Target, a tail assembly chaperone from Leptolyngbya: MITKQVYKFDAEGFLAEPLVMEIPENIEEAIVLGLPHDPETGEFSVPPVPYDCTELHPTPGLYRPKFDGMQWQEGATPEEIAELNPAHADWEQLQARLRGTPLFGKAMLTSAVNAWSLLLFALGTSRNVDDLLFALSVVRAGMPEDFSQTETEELNAILADCGFEISLS

Starting binder, a nanobody (VHH): QVQLQESGGGLVQAGGSLRLSCAASGNTSGLDVVGWYRQAPGKEREFVAGIVRGLTFYADSVKGRFTISRDNAKNTVYLQMNSLKPEDTAVYYCAASPIRSLHFYWGQGTQVTVSS

This is the structural model for those sequences.
């Protein structure tokens, strides 16, 4: 059984949800999936990609992916972008401040090295609060201990100083 | 409450493949972030792959070999692991969370052992 990732889009082309297609590799798997088959020839059906889905992964760095039939494009309004990347957010200052924290040193000594590339992508490339929160959650999950109250308060102070209106808990 | 259960682990030769599954049950609405983590003996837990609102992310060590996928209708997350190396030997954990929370729900883990 092969797993194929597909991405459903709505009538306007916006990314709706990921789905998985299961592709049978033999007639027994096709039978389990309830797919048409012929026991005498060993032939079986493979499901086609649905017309409202694409196999193309949404382009990284888009705020709101919108499929145009060939590629994913930016479909976010200025208001939606401003919610994820507010005009007062200082991403360069945030990156500099985070590098100066004891948390940076702890993350470099743990499995959070993998999270560092996610964090740098959020800070420098995508500049998207959701990507930033994801990268921070990966750092947190890779630490041997949870963030202390002091560390959380320091991160929240840094975020506020840099113009971000989000709080960690 | 959300419960996560991993399956599909086992013993495999280097260069082989495994598919891990993570089934979610309970109140699964609003789980925008899902991921796979692993912990080898004597090492810290590390990120492997994640999905944030349909977008996929990978640790550099697994890019091109592992594929994360999700089926919301089945409340299931998959990790297809190809070209396995002994260095991939670990307990693999599934995790899920709302986007604005930094606290994951965690599964119990499934052992993957890659022999040389």
């Amino acid at each position: 059984m092969i797993t194929k990732q597909v991405y459903k889009f709505d009538a306007e082309g916006f990314l709706a949800e990921p789905l998985v297609m299961e592709i049978p590799e033999n007639i027994e798997e096709a039978i389990v999936l309830g797919l048409p088959h012929d026991p005498e020839t060993g032939e079986f059906s493979v499901p086609p990609v649905p017309y409202d889905c694409t196999e193309l992964h949404p382009t990284p760095g888009l705020y709101r992916p919108k499929f145009d039939g060939m590629q994913w494009q930016e479909g976010a309004t200025p208001e939606e972008i401003a919610e994820l990347n507010p005009a007062h957010a200082d991403w360069e200052q945030l990156q500099a401040r985070l590098r100066g924290t004891p948390l940076f040193g702890k993350a470099m000594l743990t499995s959070a090295v993998n999270a560092w590339s996610l964090l740098l992508f959020a800070l420098g490339t995508s500049r998207n609060v959701d990507d930033l929160l994801f990268a921070l959650s990966v750092v947190r999950a890779g630490m041997p201990e949870d963030f202390s109250q002091t560390e959380t308060e320091e991160l929240n102070a840094i975020l506020a100083d840099c113009g971000f209106e989000i709080s960690l808990s | 409450q959300v419960q996560l259960q991993e399956s599909g682990g086992g013993l495999v030769q280097a260069g082989g493949s495994l598919r891990l599954s993570c089934a979610a049950s309970g109140n699964t609405s609003g789980l925008d972030v899902v991921g796979w983590y692993r912990q080898a003996p004597g090492k810290e837990r590390e990120f492997v792959a994640g999905i944030v609102r349909g977008l996929t992310f990978y640790a550099d060590s697994v890019k091109g070999r592992f594929t994360i996928s999700r089926d919301n209708a089945k409340n299931t997350v998959y990790l297809q692991m190809n070209s396995l190396k002994p260095e991939d030997t670990a307990v693999y954990y599934c995790a899920a969370s709302p986007i604005r929370s930094l606290h994951f729900y965690w599964g119990q883990g499934t052992q993957v052992t890659v022999s040389s």

The site centres on a target helix bearing Asp130, Phe134, Ser137 and Ala141, and extends to a loop around His57 and strands near the N-terminus. The nanobody meets it with its CDR loops and framework. Numbering is sequential along each chain, not an antibody scheme.

All structures and binding effects here are computed, and only experiments could confirm them. Each trial makes one or more swaps in the reference, the best binder so far, and is compared with it.

Q: Is p.Leu102Met predicted to leave binding intact?

A: Yes, and to improve it. In CDR3, Met102 keeps leucine's contacts with target Ser137, Arg140 and Leu168 and adds Leu136. Its longer, flexible side chain probably reaches further into this patch, although binder His103 loses a hydrogen bond to target Arg140. This becomes the reference.

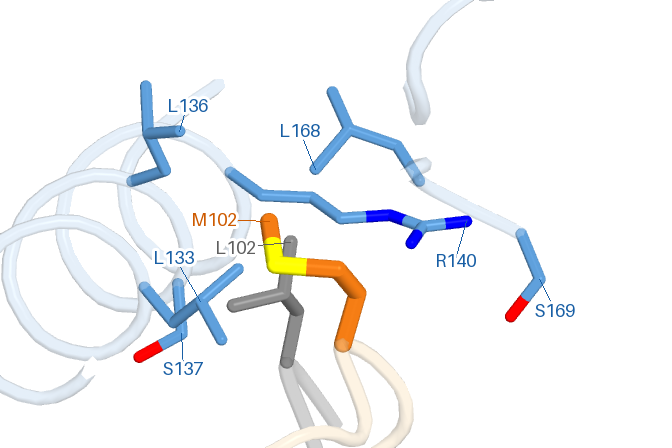
The p.Leu102Met swap, old side chain gray and new orange, with target Leu136, Ser137, Arg140 and Leu168 in blue. In every panel, a dashed line is a polar contact in that particular model; the text follows the consensus of the predictions, so the two can differ.

Q: Up, down or flat: predicted binding after p.Gly54Tyr/p.Ala59Ser?

A: Up. In CDR2, Gly54 only grazes the target, whereas Tyr54 packs against target Leu15, Pro58, Leu62 and Pro65 and hydrogen-bonds with His57, Thr59 and Leu62. Binder residue 59 only brushes target Asn114 either way. The tyrosine is the likelier contributor, but is not tested alone. Both swaps enter the reference.

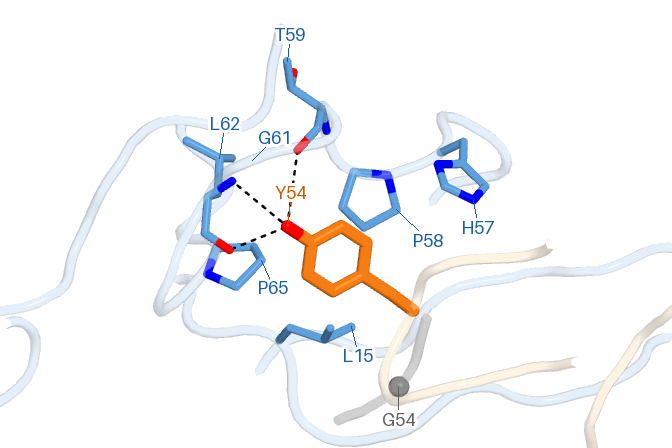
The p.Gly54Tyr swap beside target Leu15, His57, Pro58 and Leu62.

Q: Is p.Leu55Tyr/p.Met102Leu modelled as affinity-enhancing, affinity-reducing or neutral?

A: Affinity-reducing. Tyr55 in CDR2 keeps target Pro60 and Phe121, adding Ser126 and a hydrogen bond to the Gly61 backbone. Leu102 gives up target Leu136. That undoes the first trial's gain and may explain the drop, leaving the tyrosine's own effect unclear. The reference stays.

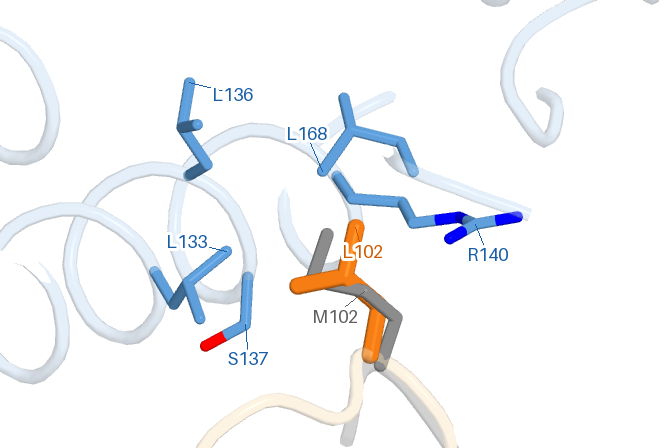
The p.Met102Leu swap near target Leu136, Arg140 and Leu168.

Q: Going by the predictions, should I prioritize p.Arg53Gln/p.Tyr54Arg?

A: No, predicted binding falls sharply, and no reliable pose emerges. The swaps remove Arg53's salt bridge to target Asp131 and the Tyr54 ring that lies among leucines and prolines. Either loss could be responsible, and neither swap is kept.

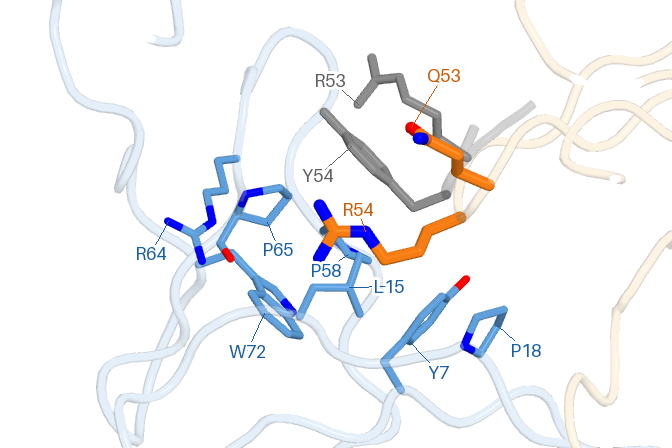
The p.Arg53Gln/p.Tyr54Arg variant laid onto the earlier pose, near target Leu15, Pro18, Pro58 and Pro65.

Q: Is p.Val33Ile/p.Phe104Tyr expected to make the binder stickier?

A: No, about equally sticky. Ile33 in CDR1 rests on target Phe134, as valine does. Tyr104 in CDR3 keeps target Ser137 and Ala141 and adds a hydrogen bond to the serine, which may merely replace bonds to water. The reference is unchanged.

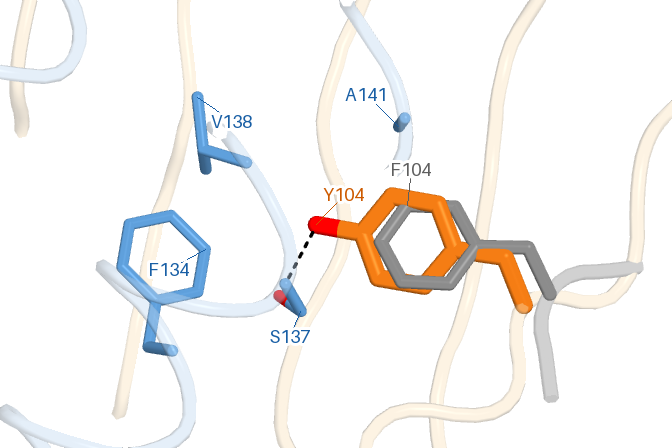
The p.Phe104Tyr swap beside target Ser137 and Ala141.

Q: Does p.Arg100Gly leave binding intact in the model?

A: Yes, and it improves it. CDR3 gives up a salt bridge to target Asp130 and packing on Leu133, but the Gly100 backbone hydrogen-bonds to target Ser137 and Ser169. The pose shifts: framework Tyr37 and Arg45 reach target Pro144, and Tyr37 bonds to the Ala141 backbone. Small, flexible glycine probably lets the loop settle closer. This becomes the reference.

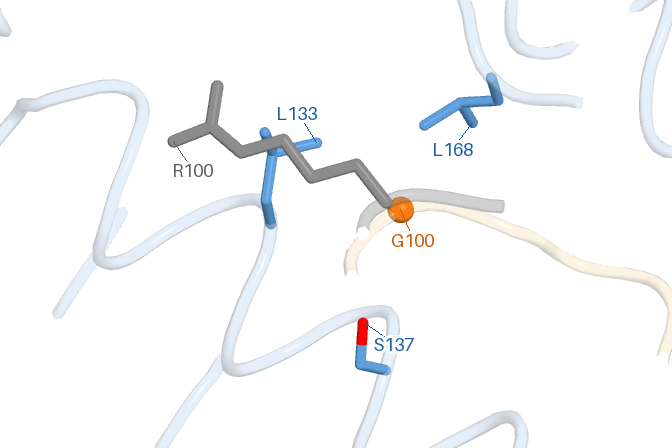
The p.Arg100Gly swap, with the old binder laid onto the new pose, near target Leu133, Ser137 and Leu168.

Q: Does computed binding go up, go down or stay flat after p.Arg53Gly/p.Met102Ile?

A: Down, by a lot. Gly53 loses arginine's salt bridge to target Asp130 and its packing on Phe134. Ile102 still touches target Phe147 and Leu168, but lacks methionine's backbone pairing with Phe147 and Ser169, perhaps because a branched side chain crowds the backbone. The two effects cannot be separated, and the reference stands.

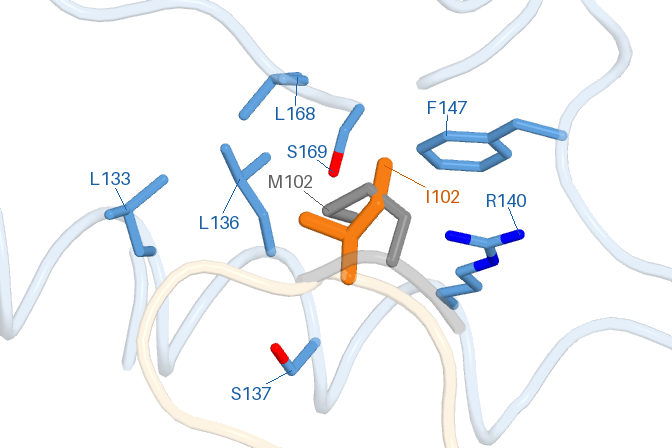
The p.Met102Ile swap among target Arg140, Phe147, Leu168 and Ser169.

Q: How would you classify the predicted effect of p.Tyr58Ser/p.Ser101Ile on affinity?

A: Strongly affinity-reducing. Tyr58 in CDR2 only skims target Ala112, while Ser101 in CDR3 hydrogen-bonds to target Ser169. Neither replacement makes a lasting contact, and the pose moves, pulling the framework off target Pro144. The lost Ser101 hydroxyl is a plausible cause, though not isolated. Both swaps are dropped.

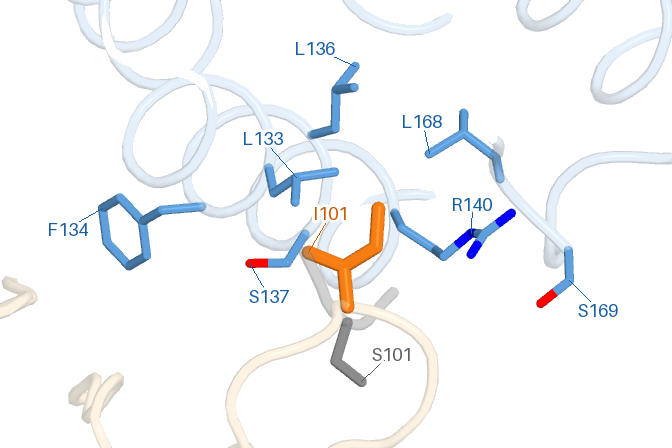
The p.Ser101Ile swap near target Ser137, Leu168 and Ser169.

Q: Should I prioritize p.Leu55Phe/p.Thr56Pro when choosing which binders to make?

A: Yes, predicted binding rises. Leu55 now packs on target Phe134, and Phe55 adds His57 and Pro60, its broad ring apparently spanning helix and loop. Pro56 only just reaches target His57, where threonine has no steady contact, but may stiffen CDR2. The pair shares the credit and enters the reference.

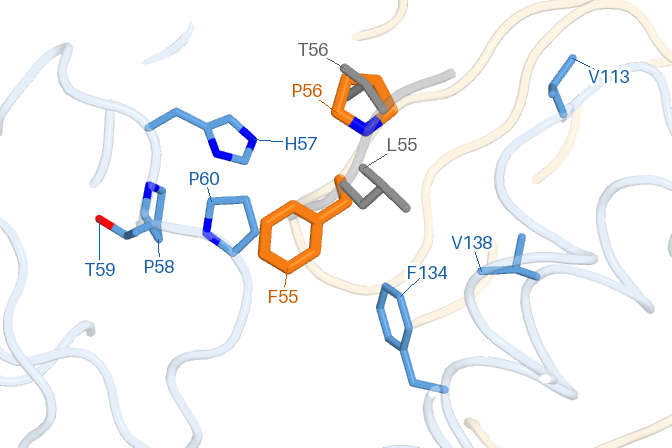
The p.Leu55Phe/p.Thr56Pro swaps beside target His57, Pro60 and Phe134.

Q: Does p.Phe55Glu make the modelled binder stickier?

A: No, far less sticky, and the model cannot place it with confidence. A negative charge replaces the ring lying against target His57, Pro60 and Phe134, a largely nonpolar surface that probably cannot repay the cost of stripping water from glutamate. Phe55 stays.

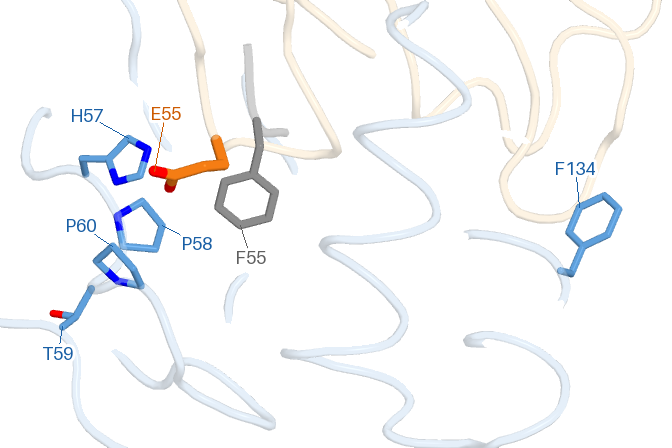
The p.Phe55Glu swap near target His57, Pro60 and Phe134.

Q: Is binding predicted to survive p.Phe55Leu/p.Phe104Trp intact?

A: No, it is badly impaired. Leu55 keeps only target Pro60. Phe104 packs on target Arg140 and Ala141 and bonds through its backbone to Asp146, whereas Trp104 just grazes Ser137 and Ala141 in a shifted pose. Tryptophan may be too bulky, but both positions lose contacts. The reference holds.

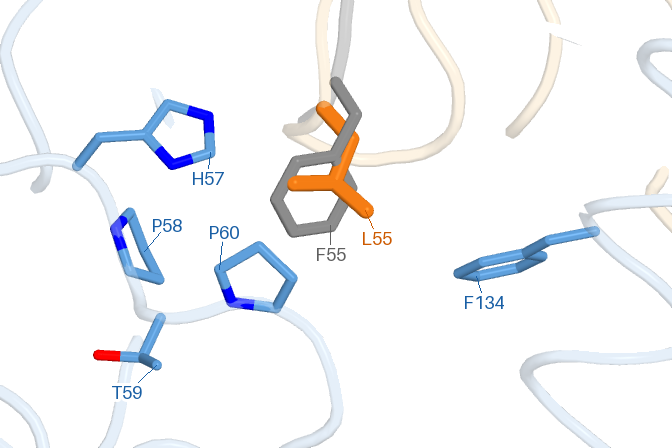
The p.Phe55Leu swap beside target His57, Pro60 and Phe134.

Q: Up, down or flat: expected binding after p.Val52Trp?

A: Steeply down. Val52 in CDR2 sits against target Phe134, Ser137 and Val138. Trp52 instead meets Phe121, Asp131 and Phe134 as the binder shifts and its framework leaves target Pro144. The large ring probably cannot fit valine's space, so Val52 stays.

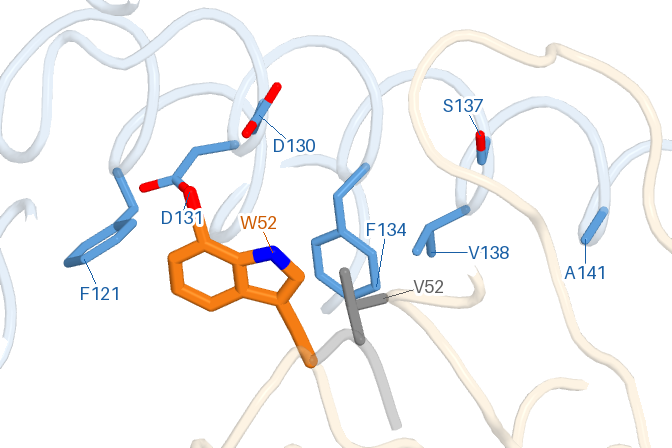
The p.Val52Trp swap among target Phe121, Asp131, Phe134 and Val138.

Q: Is p.Phe55Arg computed to enhance affinity, reduce it or be neutral?

A: It reduces it greatly. Arg55 forms a salt bridge with target Asp131 and pairs backbones with Tyr63, but abandons His57, Pro60 and Phe134. The pose shifts and the framework again loses target Pro144. The new bonds seem a poor trade for the ring's fit, and the swap is discarded.

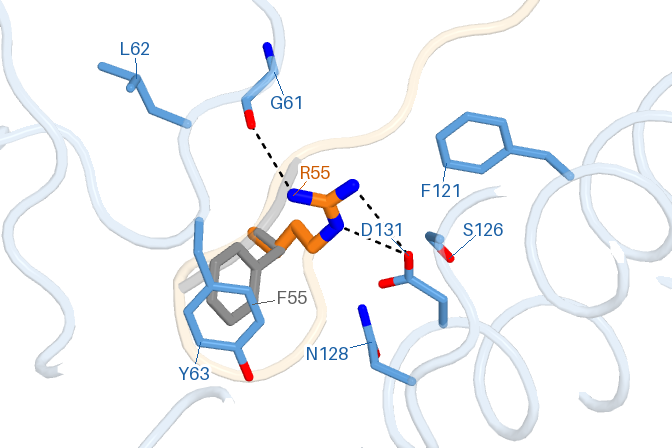
The p.Phe55Arg swap, with the old binder laid onto the new pose, near target Tyr63 and Asp131.

Q: Do the predictions make p.Tyr54Ser/p.His103Thr a priority?

A: No, modelled binding drops heavily, with no trustworthy pose. In the reference, Tyr54 packs on target Leu15 and Pro18, while His103 in CDR3 packs on target Asp146 and Thr152 and bonds to the Phe147 and Ser169 backbones. Shortening both probably weakens two separate anchors. Neither swap is kept.

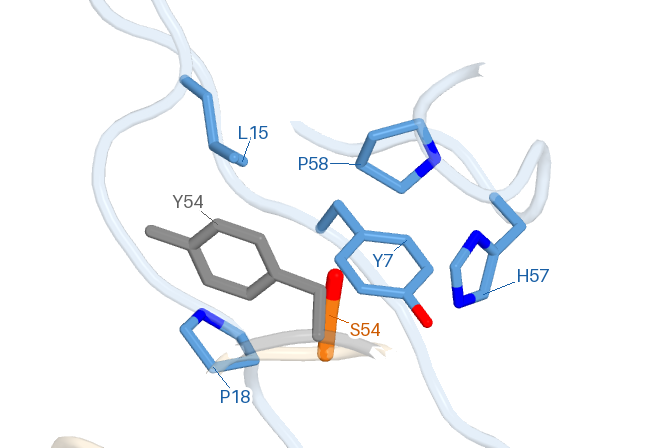
The p.Tyr54Ser swap, with the variant laid onto the earlier pose, near target Leu15, Pro18 and His57.

Q: Is the binder predicted to be stickier with p.Tyr54Asp?

A: No, less sticky. Asp54 touches target Tyr7 and Pro58, but loses Leu15, Pro18 and the backbone hydrogen bond to His57. This lone swap suggests that a short, charged side chain covers the nonpolar patch less well than a ring. Tyr54 stays.

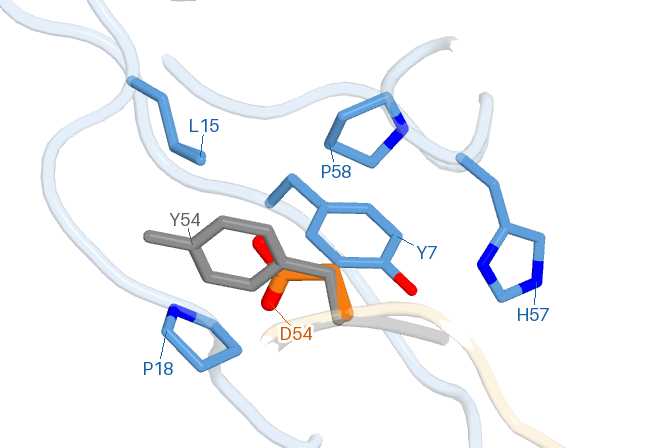
The p.Tyr54Asp swap among target Tyr7, Leu15, Pro18 and Pro58.

Q: Does p.Tyr58Phe/p.Phe104Ile leave computed binding intact?

A: No, it impairs it. Binder residue 58 stays at the fringe, near target Ser111. Ile104 still touches target Arg140 and Asp146, but loses Ala141 and the backbone bond to Asp146. Binder Met102 also loses target Leu136 and bonds to Arg140 and Phe147. CDR3 seems less well seated despite new bonds to Arg140, though neither swap is isolated. The reference stays.

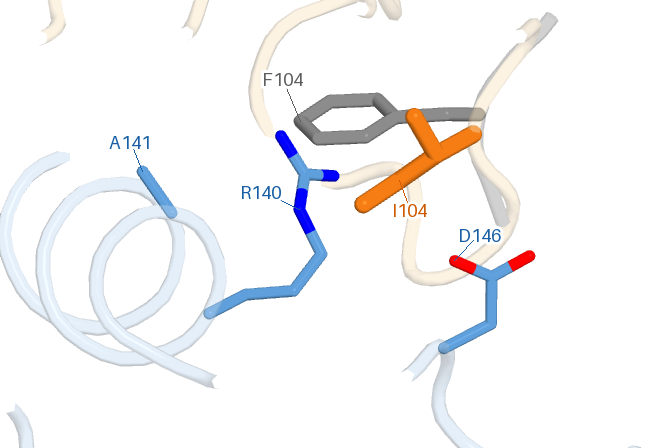
The p.Phe104Ile swap beside target Arg140, Ala141 and Asp146.

Q: Which way does predicted binding go after p.Val33Asp?

A: Far down. Val33 lightly touches target Ser137 and Ala141. Asp33 lies against Phe134 in a shifted pose that loses the framework's hold on target Pro144. Isoleucine appears tolerated here in the earlier trial, so burying a charge is the likely problem. Val33 stays.

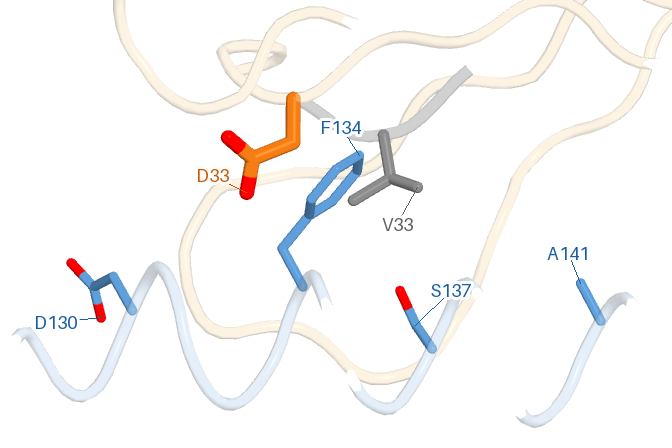
The p.Val33Asp swap near target Phe134, Ser137 and Ala141.

The best design overall carries p.Gly54Tyr/p.Leu55Phe/p.Thr56Pro/p.Ala59Ser/p.Arg100Gly/p.Leu102Met. It is predicted to bind far better than the start, with a confidently modelled interface.

Final binder: QVQLQESGGGLVQAGGSLRLSCAASGNTSGLDVVGWYRQAPGKEREFVAGIVRYFPFYSDSVKGRFTISRDNAKNTVYLQMNSLKPEDTAVYYCAASPIGSMHFYWGQGTQVTVSS

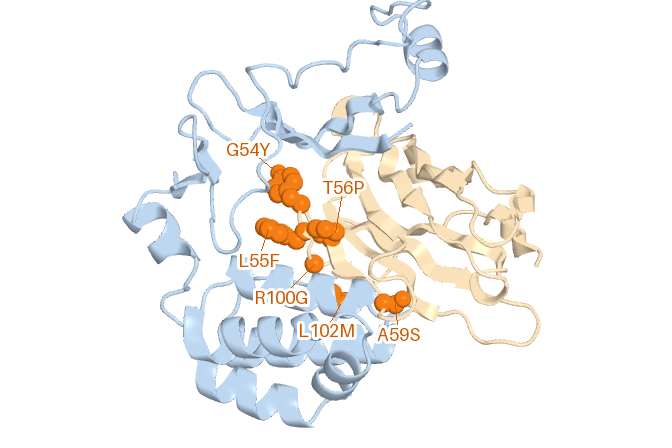
The final complex, target pale blue and binder pale orange, with side chains that differ from the start as orange spheres.

What does this target want? In CDR2, the predictions favor compact Val52 against the target helix, Arg53 near target Asp130, and aromatic rings at 54 and 55, the first on target Leu15 and Pro18, the second on His57, Pro60 and Phe134.

In CDR3, they favor glycine at 100 and flexible methionine at 102, with backbone bonds to target Ser169 and Phe147. Polar Ser101 and His103 and aromatic Phe104 look worth keeping, though, like Arg53, they are only ever changed alongside another residue.

The predictions argue against charge at binder positions 33, 54 and 55, and against bulk at 52. They also disfavor shifts that pull framework Tyr37 and Arg45 off target Pro144, even when a new salt bridge forms along the way.